Side-chain swaps in a minibinder against methionine--tRNA ligase

An arginine flanked by lysines, on a strand beside a patch of methionine, leucine and phenylalanine, marked the site examined on methionine--tRNA ligase from the TACK group. All structures and binding outcomes described here came from computation rather than experiment.

Target sequence: MSLLDFGDFAKLDIRVGLIVKAERVPGAKKLLHLEIDFGGDVKSCVAGLAEYYSHEELLNKMVAAVMNLKPRKMFGFESQVMLLAAIDRQDPSKVSLLIPDRPVQAGSKVT

Starting binder, 78 residues: SEEELRRTLRRFQRFIEEMAEELMKAGSDEEEDRALKKTMDKILKLAKENNVEGDVVNLPLIVWLLADEVVEEIRRRQ

Here is the predicted structure of the unmutated complex.
């Protein structure tokens, strides 16, 4: 239960973006590769979503992501951003991506 | 319990350290991918054994970033 200084929280760059590509990762059955448009700036992500979301239902979804973590290459793809999701406290099969409640432009900042 | 949480965190840290050692020996992307997958599988099993929710969505990136921090720390001591 450690508390965070606001200055540390303020370092996060969290934005909403539109998923424009979703595909399976060869050799890693639980992973999807996503391309996410943040308002003309497309970033890639490798995420453990394959057991919870079809790539068809992810396409054109607005999602929230952390933009300023160090990127890493894995399974032949770059992972540049980290999605925000909730996992149900009682049923771990219920994985829910965080999305904007009302329409906002891709690239809008989360605070 | 607090003791069970501490044991689980020590096992998690040990898995990250093992991956860091594998990364230092890895000579190809394929070897790194195998280390990542092995470590992810261990962590998912640990979470299931303890009925603990883990960040399954971001697990690949989290594990990699943590293991890379350990690699950097080991290299700094040399």
């Amino acid at each position: 239960m450690s508390l965070l200084d606001f200055g540390d929280f303020a370092k996060l760059d969290i934005r909403v973006g539109l998923i424009v590509k979703a595909e399976r990762v060869p050799g890693a059955k639980k992973l999807l590769h996503l391309e996410i448009d943040f308002g003309g700036d497309v970033k890639s992500c490798v995420a453990g979503l394959a057991e919870y979301y079809s790539h068809e239902e992810l396409l054109n979804k607005m999602v929230a992501a952390v933009m300023n973590l160090k990127p890493r290459k894995m399974f032949g793809f770059e992972s540049q951003v980290m999605l925000l999701a909730a996992i149900d406290r009682q049923d771990p099969s219920k994985v829910s991506l965080l999305i904007p409640d009302r329409p906002v432009q891709a690239g809008s900042k989360v605070t | 319990s607090e003791e069970e949480l501490r044991r689980t965190l020590r096992r998690f840290q040990r898995f990250i350290e093992e991956m860091a050692e594998e990364l230092m020996k890895a000579g190809s992307d394929e070897e790194e991918d195998r280390a990542l997958k092995k470590t992810m599988d261990k962590i998912l099993k640990l979470a299931k054994e303890n009925n603990v929710e883990g960040d399954v969505v971001n697990l690949p990136l989290i594990v990699w970033l943590l293991a890379d921090e350990v690699v950097e720390e080991i290299r700094r001591r040399q």

The binder met the target through its second and third helices and the loop between them. A script made each design by swapping residues in the parent, meaning the best design up to that point.

The first design carried Glu53→Ile + Trp64→Phe. Glu53, in the binder's loop, had touched target Pro92, and Trp64, on the third helix, had rested against target Arg72. The pair was predicted to make the binder stickier, and this design became the parent. Ile53 met target Ile87 and Arg89, Phe64 reached both Arg72 and Met74, and binder Glu32 gained a salt bridge to Arg72. Better nonpolar contact probably helped, although neither swap was tested alone.

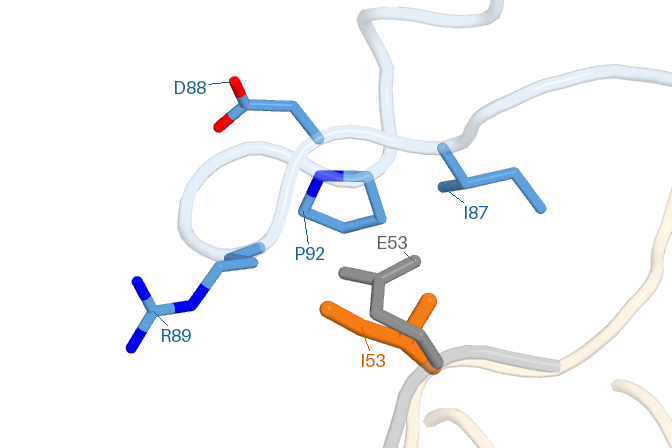
Glu53→Ile beside target Ile87, Arg89 and Pro92, with the old side chain gray, the new one orange and target residues blue. Throughout, dashed lines are the polar contacts of just the one model drawn; some don't hold up in repeat predictions, and the text doesn't count them.

Leu61→Val shortened a third-helix residue that had lain against target Met82. Predicted affinity was essentially unchanged, and the parent was kept. Valine only grazed target Val46, Met74 and Ser79, suggesting that this position tolerated a looser nonpolar fit.

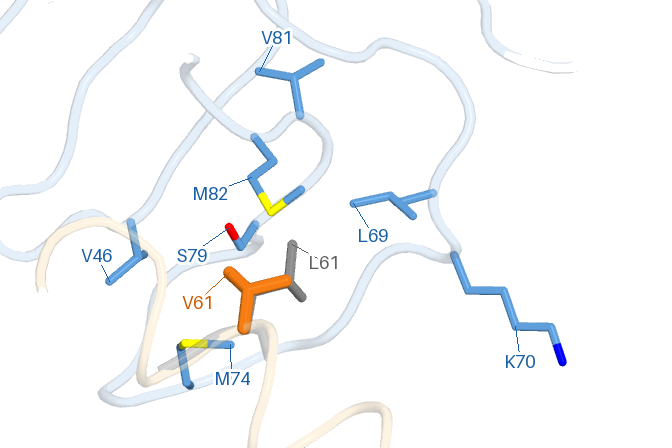
Leu61→Val among target Val46, Met74, Ser79 and Met82.

Lys37→Arg + Met40→Leu altered the second helix, where Lys37 had brushed target Gly27 and Phe75 and Met40 had leaned on Phe75. This binder was predicted to roughly match the parent and was set aside. Arg37 hydrogen-bonded to the Gly27 backbone, while Leu40 made no lasting contact, so a gain and a loss may have cancelled.

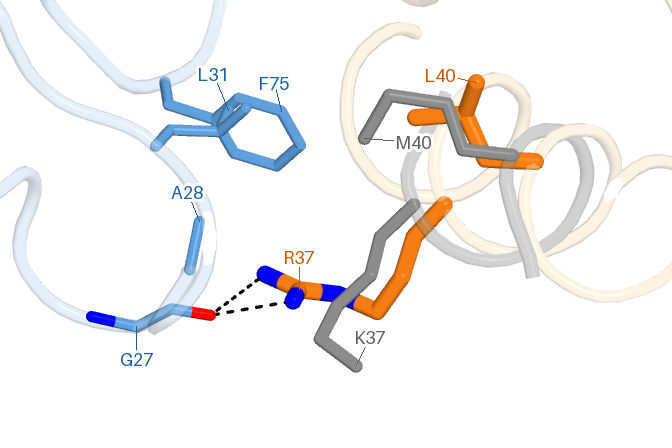
Lys37→Arg + Met40→Leu near target Gly27, Ala28, Leu31 and Phe75.

Leu36→Trp + Leu65→Trp enlarged two helical residues. Leu36 had contacted target Met74 and Phe75, and Leu65 target Lys70. The result was a large predicted loss of affinity. Trp36 kept the same partners, and Trp65 met target Leu69 and Met82 and hydrogen-bonded to the Lys70 backbone. However, binder Ile53 left target Ile87 and Arg89, and binder Pro60 left Met74. One or both bulky rings may have pushed the rest of the interface out of place.

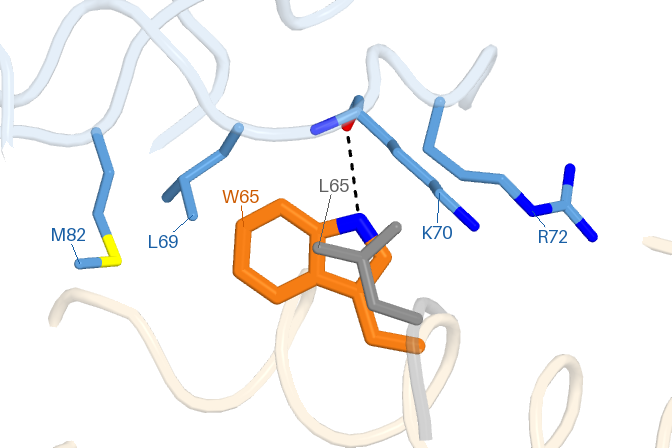
Leu65→Trp beside target Leu69, Lys70, Arg72 and Met82.

Lys37→Leu replaced the second-helix lysine at the fringe of target Gly27 and Phe75. Computed affinity was classed as improved, and the swap was carried forward. Leu37 settled against Phe75, and binder Val57 gained contact with target Leu83. A branched hydrocarbon probably suited the aromatic ring better than a long, charged side chain did.

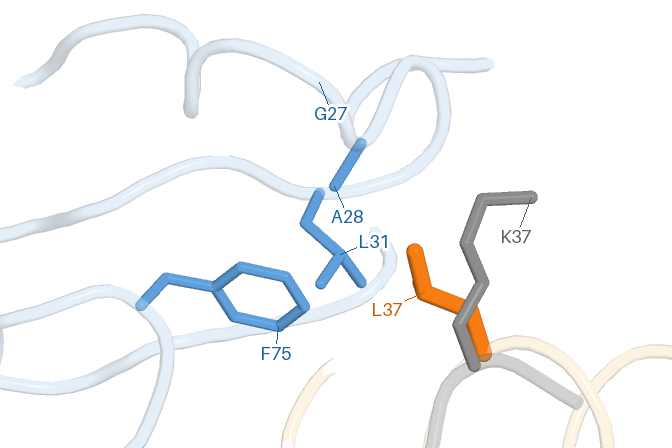
Lys37→Leu near target Gly27, Ala28, Leu31 and Phe75.

Leu46→Val trimmed a second-helix residue that had no persistent contact with the target. In the model, the binder was no more or less sticky, and the parent stayed. Val46 also stood clear of the target, which probably explained the indifference, although binder Pro60 picked up target Ala47.

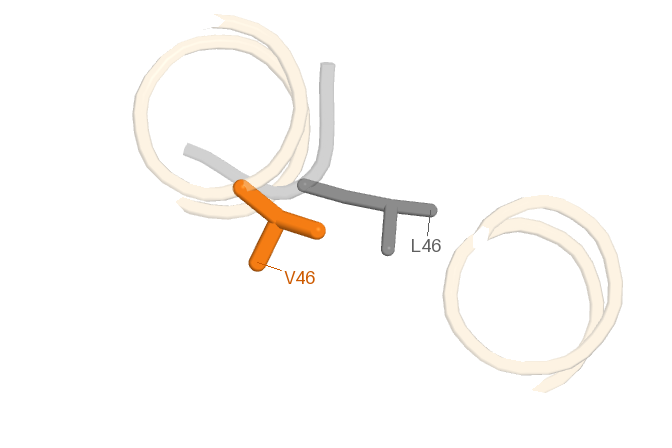
Leu46→Val, with no target residue near enough to be drawn.

Leu36→Ala + Gly54→Val changed the helical leucine lying against target Met74 and Phe75 and a loop glycine that had skimmed target Ile87. Predicted affinity improved, and the design became the parent. Ala36 only brushed Phe75, and Val54 remained marginal to Ile87. Binder Pro60 shifted from target Met74 to Val46, while binder Leu61 took up Met74. Less bulk at position 36 may have let the helices settle differently, but the contacts did not show which swap mattered.

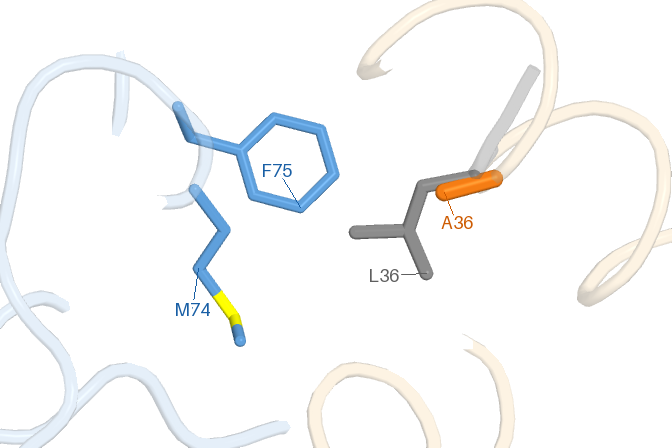
Leu36→Ala beside target Met74 and Phe75.

Pro60→Lys replaced the proline early in the third helix, which had nestled against target Leu31 and Val46. This binder was predicted to underperform the parent by a wide margin. Lys60 touched target Leu31 and Phe75 but not Val46, and binder Val57 lost target Leu83. A long, charged side chain was probably ill suited to this nonpolar spot.

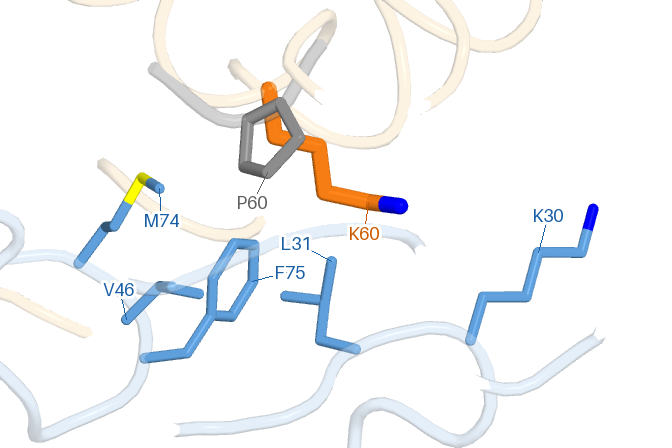
Pro60→Lys among target Lys30, Leu31, Val46 and Phe75.

Val57→His + Phe64→Glu changed the loop and third helix together. Val57 had shared a backbone hydrogen bond with target Gly48 and touched Leu49 and Leu83, while Phe64 had covered target Arg72 and Met74. A large loss of affinity was predicted. His57 kept those contacts and added hydrogen bonds to the target backbone at Leu83 and Ala85, and Glu64 formed a salt bridge with Arg72. However, the bridges from binder Asp29 to target Lys73 and from binder Glu32 to Arg72 disappeared. The new bonds may not have repaid the cost of taking polar groups out of water.

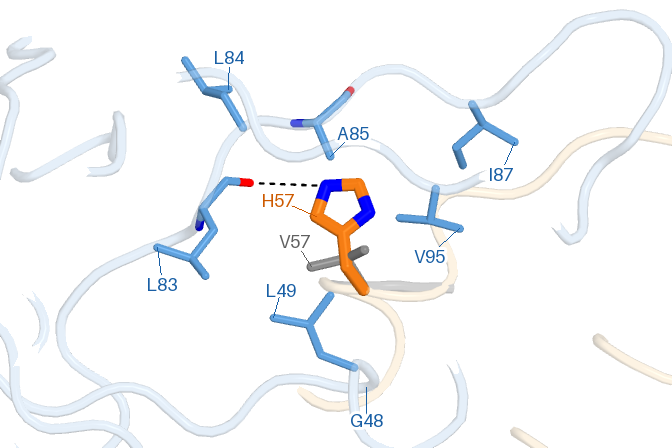
Val57→His near target Gly48, Leu49, Leu83 and Ala85.

Leu61→Ile + Asp68→Arg altered the third helix, where Leu61 had contacted target Met74 and Met82 and Asp68 had formed a salt bridge with target Arg72. Modelled affinity was classed as compromised. Ile61 retained both methionines, but Arg68 put a positive charge beside Arg72, which lost its contacts with binder Glu32 and Phe64. Repulsion was a plausible cause, though the swaps were not separated.

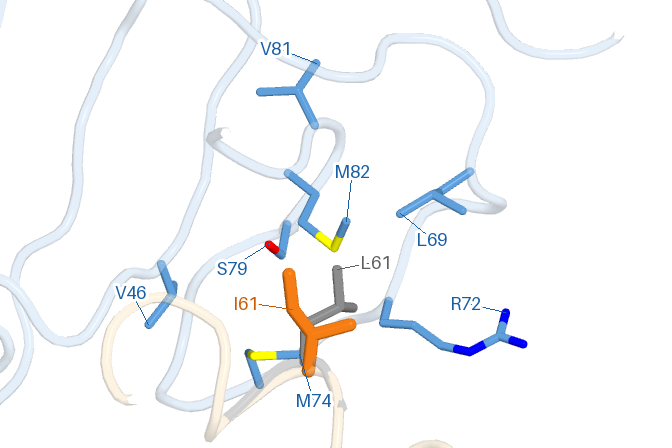
Leu61→Ile among target Val46, Arg72, Met74 and Met82.

Leu23→Val + Leu61→Val shortened a first-helix leucine at the edge of target Arg72 and the leucine touching target Met74 and Met82. The pair left the modelled binder about as sticky as before and was not retained. Val23 stayed peripheral, and Val61 made only glancing contacts, again suggesting that a smaller nonpolar residue sufficed there.

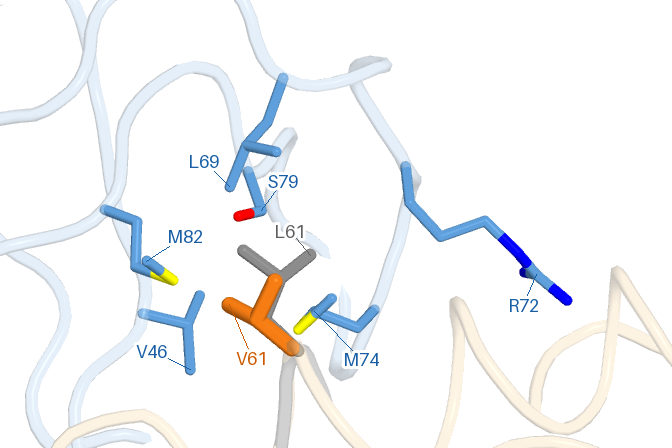
Leu61→Val near target Val46, Met74, Ser79 and Met82.

Asn58→Gly + Phe64→Asp came next. Asn58, in the loop, had touched target Met82 and hydrogen-bonded to the Leu83 backbone, and Phe64 had spanned target Arg72 and Met74. Predicted affinity was sharply reduced. Gly58 lost the hydrogen bond and scarcely reached Met82. Asp64 paired with Arg72 but gave up Met74, and binder Glu32 lost its own bridge to Arg72. Exchanging one salt bridge for another probably could not offset the missing contact surface.

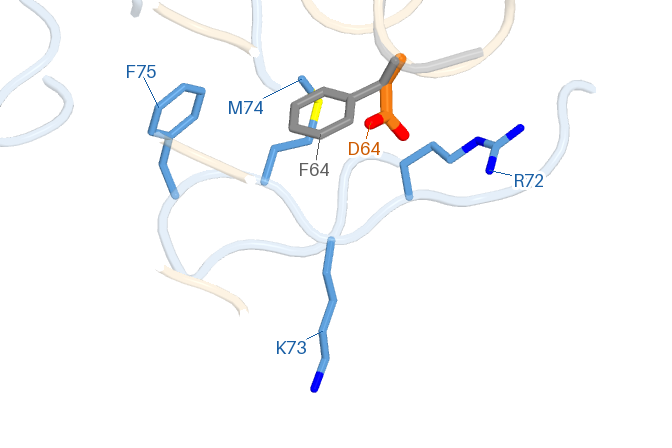
Phe64→Asp beside target Arg72, Lys73, Met74 and Phe75.

Val57→Leu lengthened the loop residue that had sat against target Leu49 and Leu83. This binder was expected to underperform the parent. The backbone hydrogen bond to target Gly48 and the Leu49 contact survived, but Leu83 was lost, and binder Pro60 parted from target Val46. Because both side chains are hydrophobic, valine's compact shape appeared to matter.

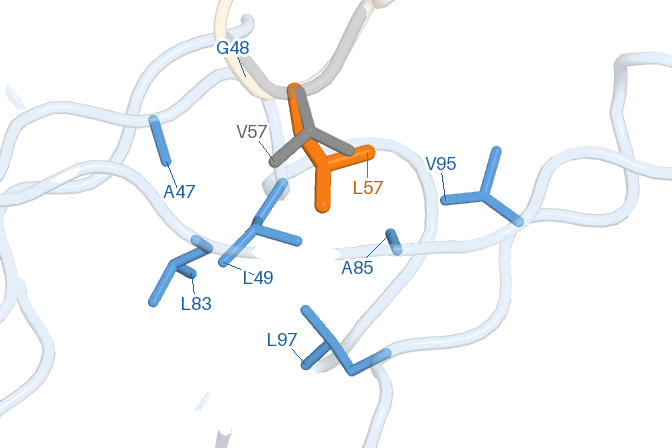
Val57→Leu among target Gly48, Leu49, Leu83 and Ala85.

Arg7→Glu + Phe64→Trp reversed a first-helix charge that had no stable target partner and enlarged the ring lying on target Arg72 and Met74. The design gave a predicted loss of affinity. Glu7 stayed out of contact and Trp64 kept both partners, but binder Glu32 lost Arg72 and binder Pro60 lost target Val46. Together with the first design, this suggested a preference for the smaller ring, although both comparisons included a second swap.

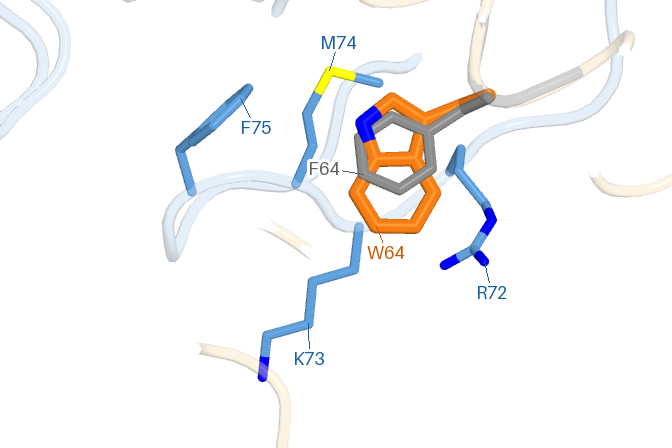
Phe64→Trp beside target Arg72, Lys73, Met74 and Phe75.

Asp29→Glu extended a second-helix acid that had lain against target Lys73 in a salt bridge. Predicted affinity was classed as essentially unaltered, so aspartate was kept. Glu29 made the same interactions, probably because the flexible lysine could accommodate either length.

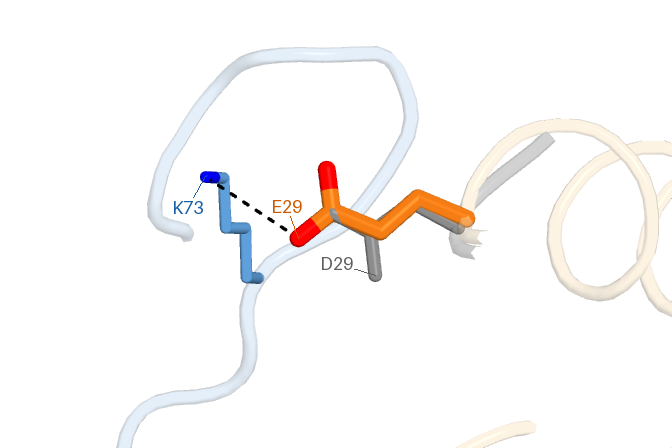
Asp29→Glu beside target Lys73.

Asn58→Val replaced the loop amide that had contacted target Met82 and bonded to the Leu83 backbone. The swap was predicted to render the binder less sticky. Val58 still touched Met82, but its side chain could not form the hydrogen bond. That loss apparently outweighed new contacts from binder Val57 and Pro60 to target Ala85 and Ala47, respectively.

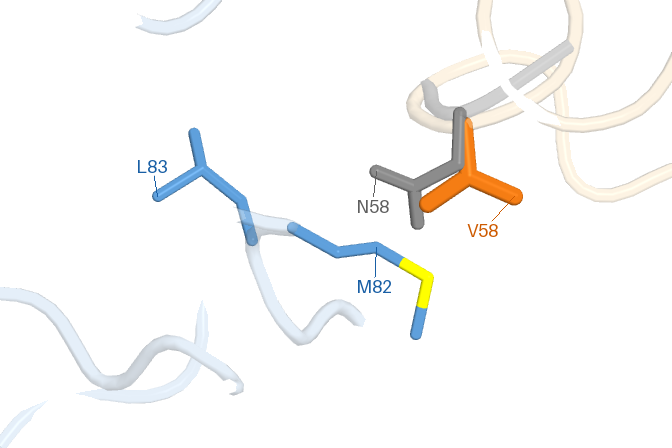
Asn58→Val beside target Met82 and Leu83.

Phe64→Lys exchanged the ring over target Arg72 and Met74 for a flexible, basic chain. Computed affinity after the swap was reduced. Lys64 touched both residues and hydrogen-bonded to the backbone of target Lys73, and binder Asp41 gained a salt bridge to target Lys30. These additions probably failed to compensate for removing the ring and placing a like charge next to Arg72.

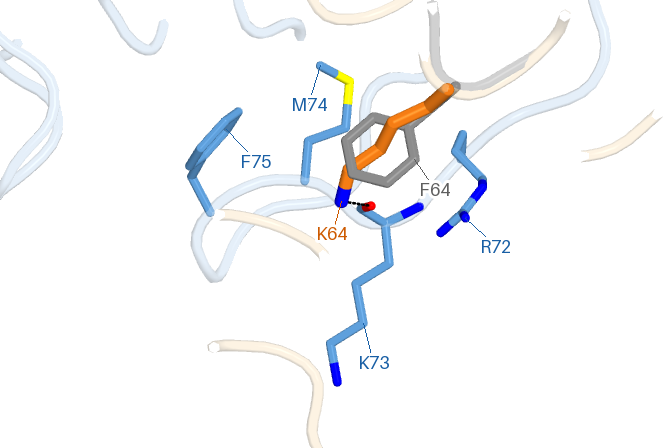
Phe64→Lys near target Arg72, Lys73, Met74 and Phe75.

Pro60→Leu put a larger nonpolar residue where proline had met target Leu31 and Val46. This binder was predicted to fall short of the parent. Leu60 contacted target Leu31, Met74 and Phe75 but not Val46, and binder Val57 lost target Leu83. Lysine had caused the same losses, suggesting that proline's small size or rigid backbone helped to seat the neighboring loop.

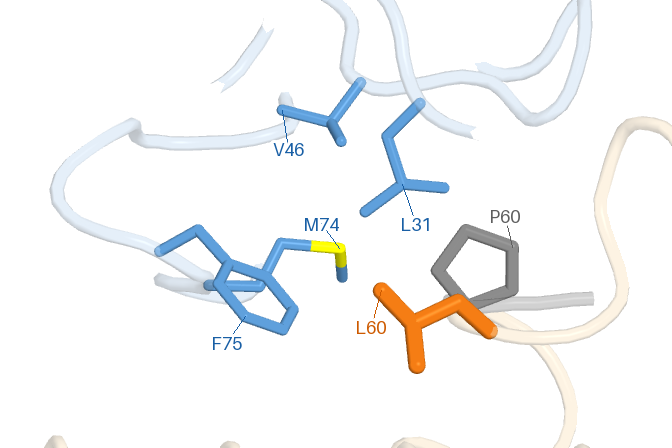
Pro60→Leu among target Leu31, Val46, Met74 and Phe75.

Glu32→Phe + Leu61→Glu changed the second-helix acid paired with target Arg72 and the leucine against target Met74 and Met82. The predicted loss of affinity was large. Phe32 found no lasting partner, while Glu61 hydrogen-bonded to target Ser79 and kept Met82 but not Met74. Binder Asp29 also lost its bridge to target Lys73. Both the broken salt bridges and a charge in largely nonpolar surroundings could have contributed.

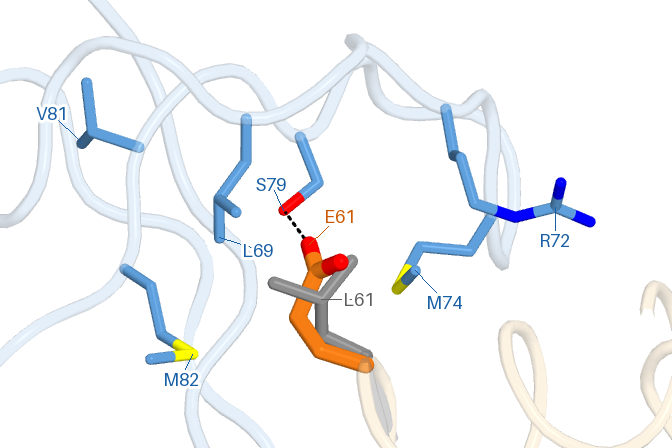
Leu61→Glu among target Arg72, Met74, Ser79 and Met82.

The best design overall carried Leu36→Ala + Lys37→Leu + Glu53→Ile + Gly54→Val + Trp64→Phe. It was predicted to bind far better than the starting binder, and its interface was modelled with confidence.

Final sequence: SEEELRRTLRRFQRFIEEMAEELMKAGSDEEEDRAALKTMDKILKLAKENNVIVDVVNLPLIVFLLADEVVEEIRRRQ

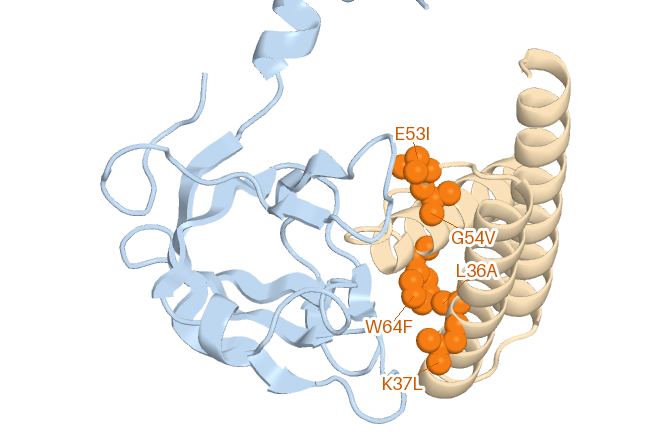
The final complex, with the target pale blue, the binder pale orange and side chains that differ from the start as orange spheres.

Overall, the predictions favored a closely fitted nonpolar center bordered by acids. In the binder's loop, that meant a compact Val57 against target Leu49 and Leu83 with its backbone bonded to Gly48, and an Asn58 able to hydrogen-bond to the Leu83 backbone. Binder Ile53 lay against target Ile87 and Pro92, and binder Val56, which was never varied, against target Tyr52. On the helices, the favored residues were leucine at 37 for target Phe75, proline at 60 for target Leu31 and Val46, leucine or valine at 61 near the target methionines, and phenylalanine at 64 across target Arg72 and Met74. At the border, either acid at 29 served target Lys73, binder Glu32 and Asp68 paired with Arg72, and the unvaried binder Asp33 bonded to the Phe75 backbone.

The predictions disfavored designs with positive charge beside target Arg72, charged residues at binder positions 60, 61 or 64, larger side chains at 57 or 60, or tryptophans at both 36 and 65. Added hydrogen bonds and salt bridges did not raise predicted affinity when they came at the expense of the central fit.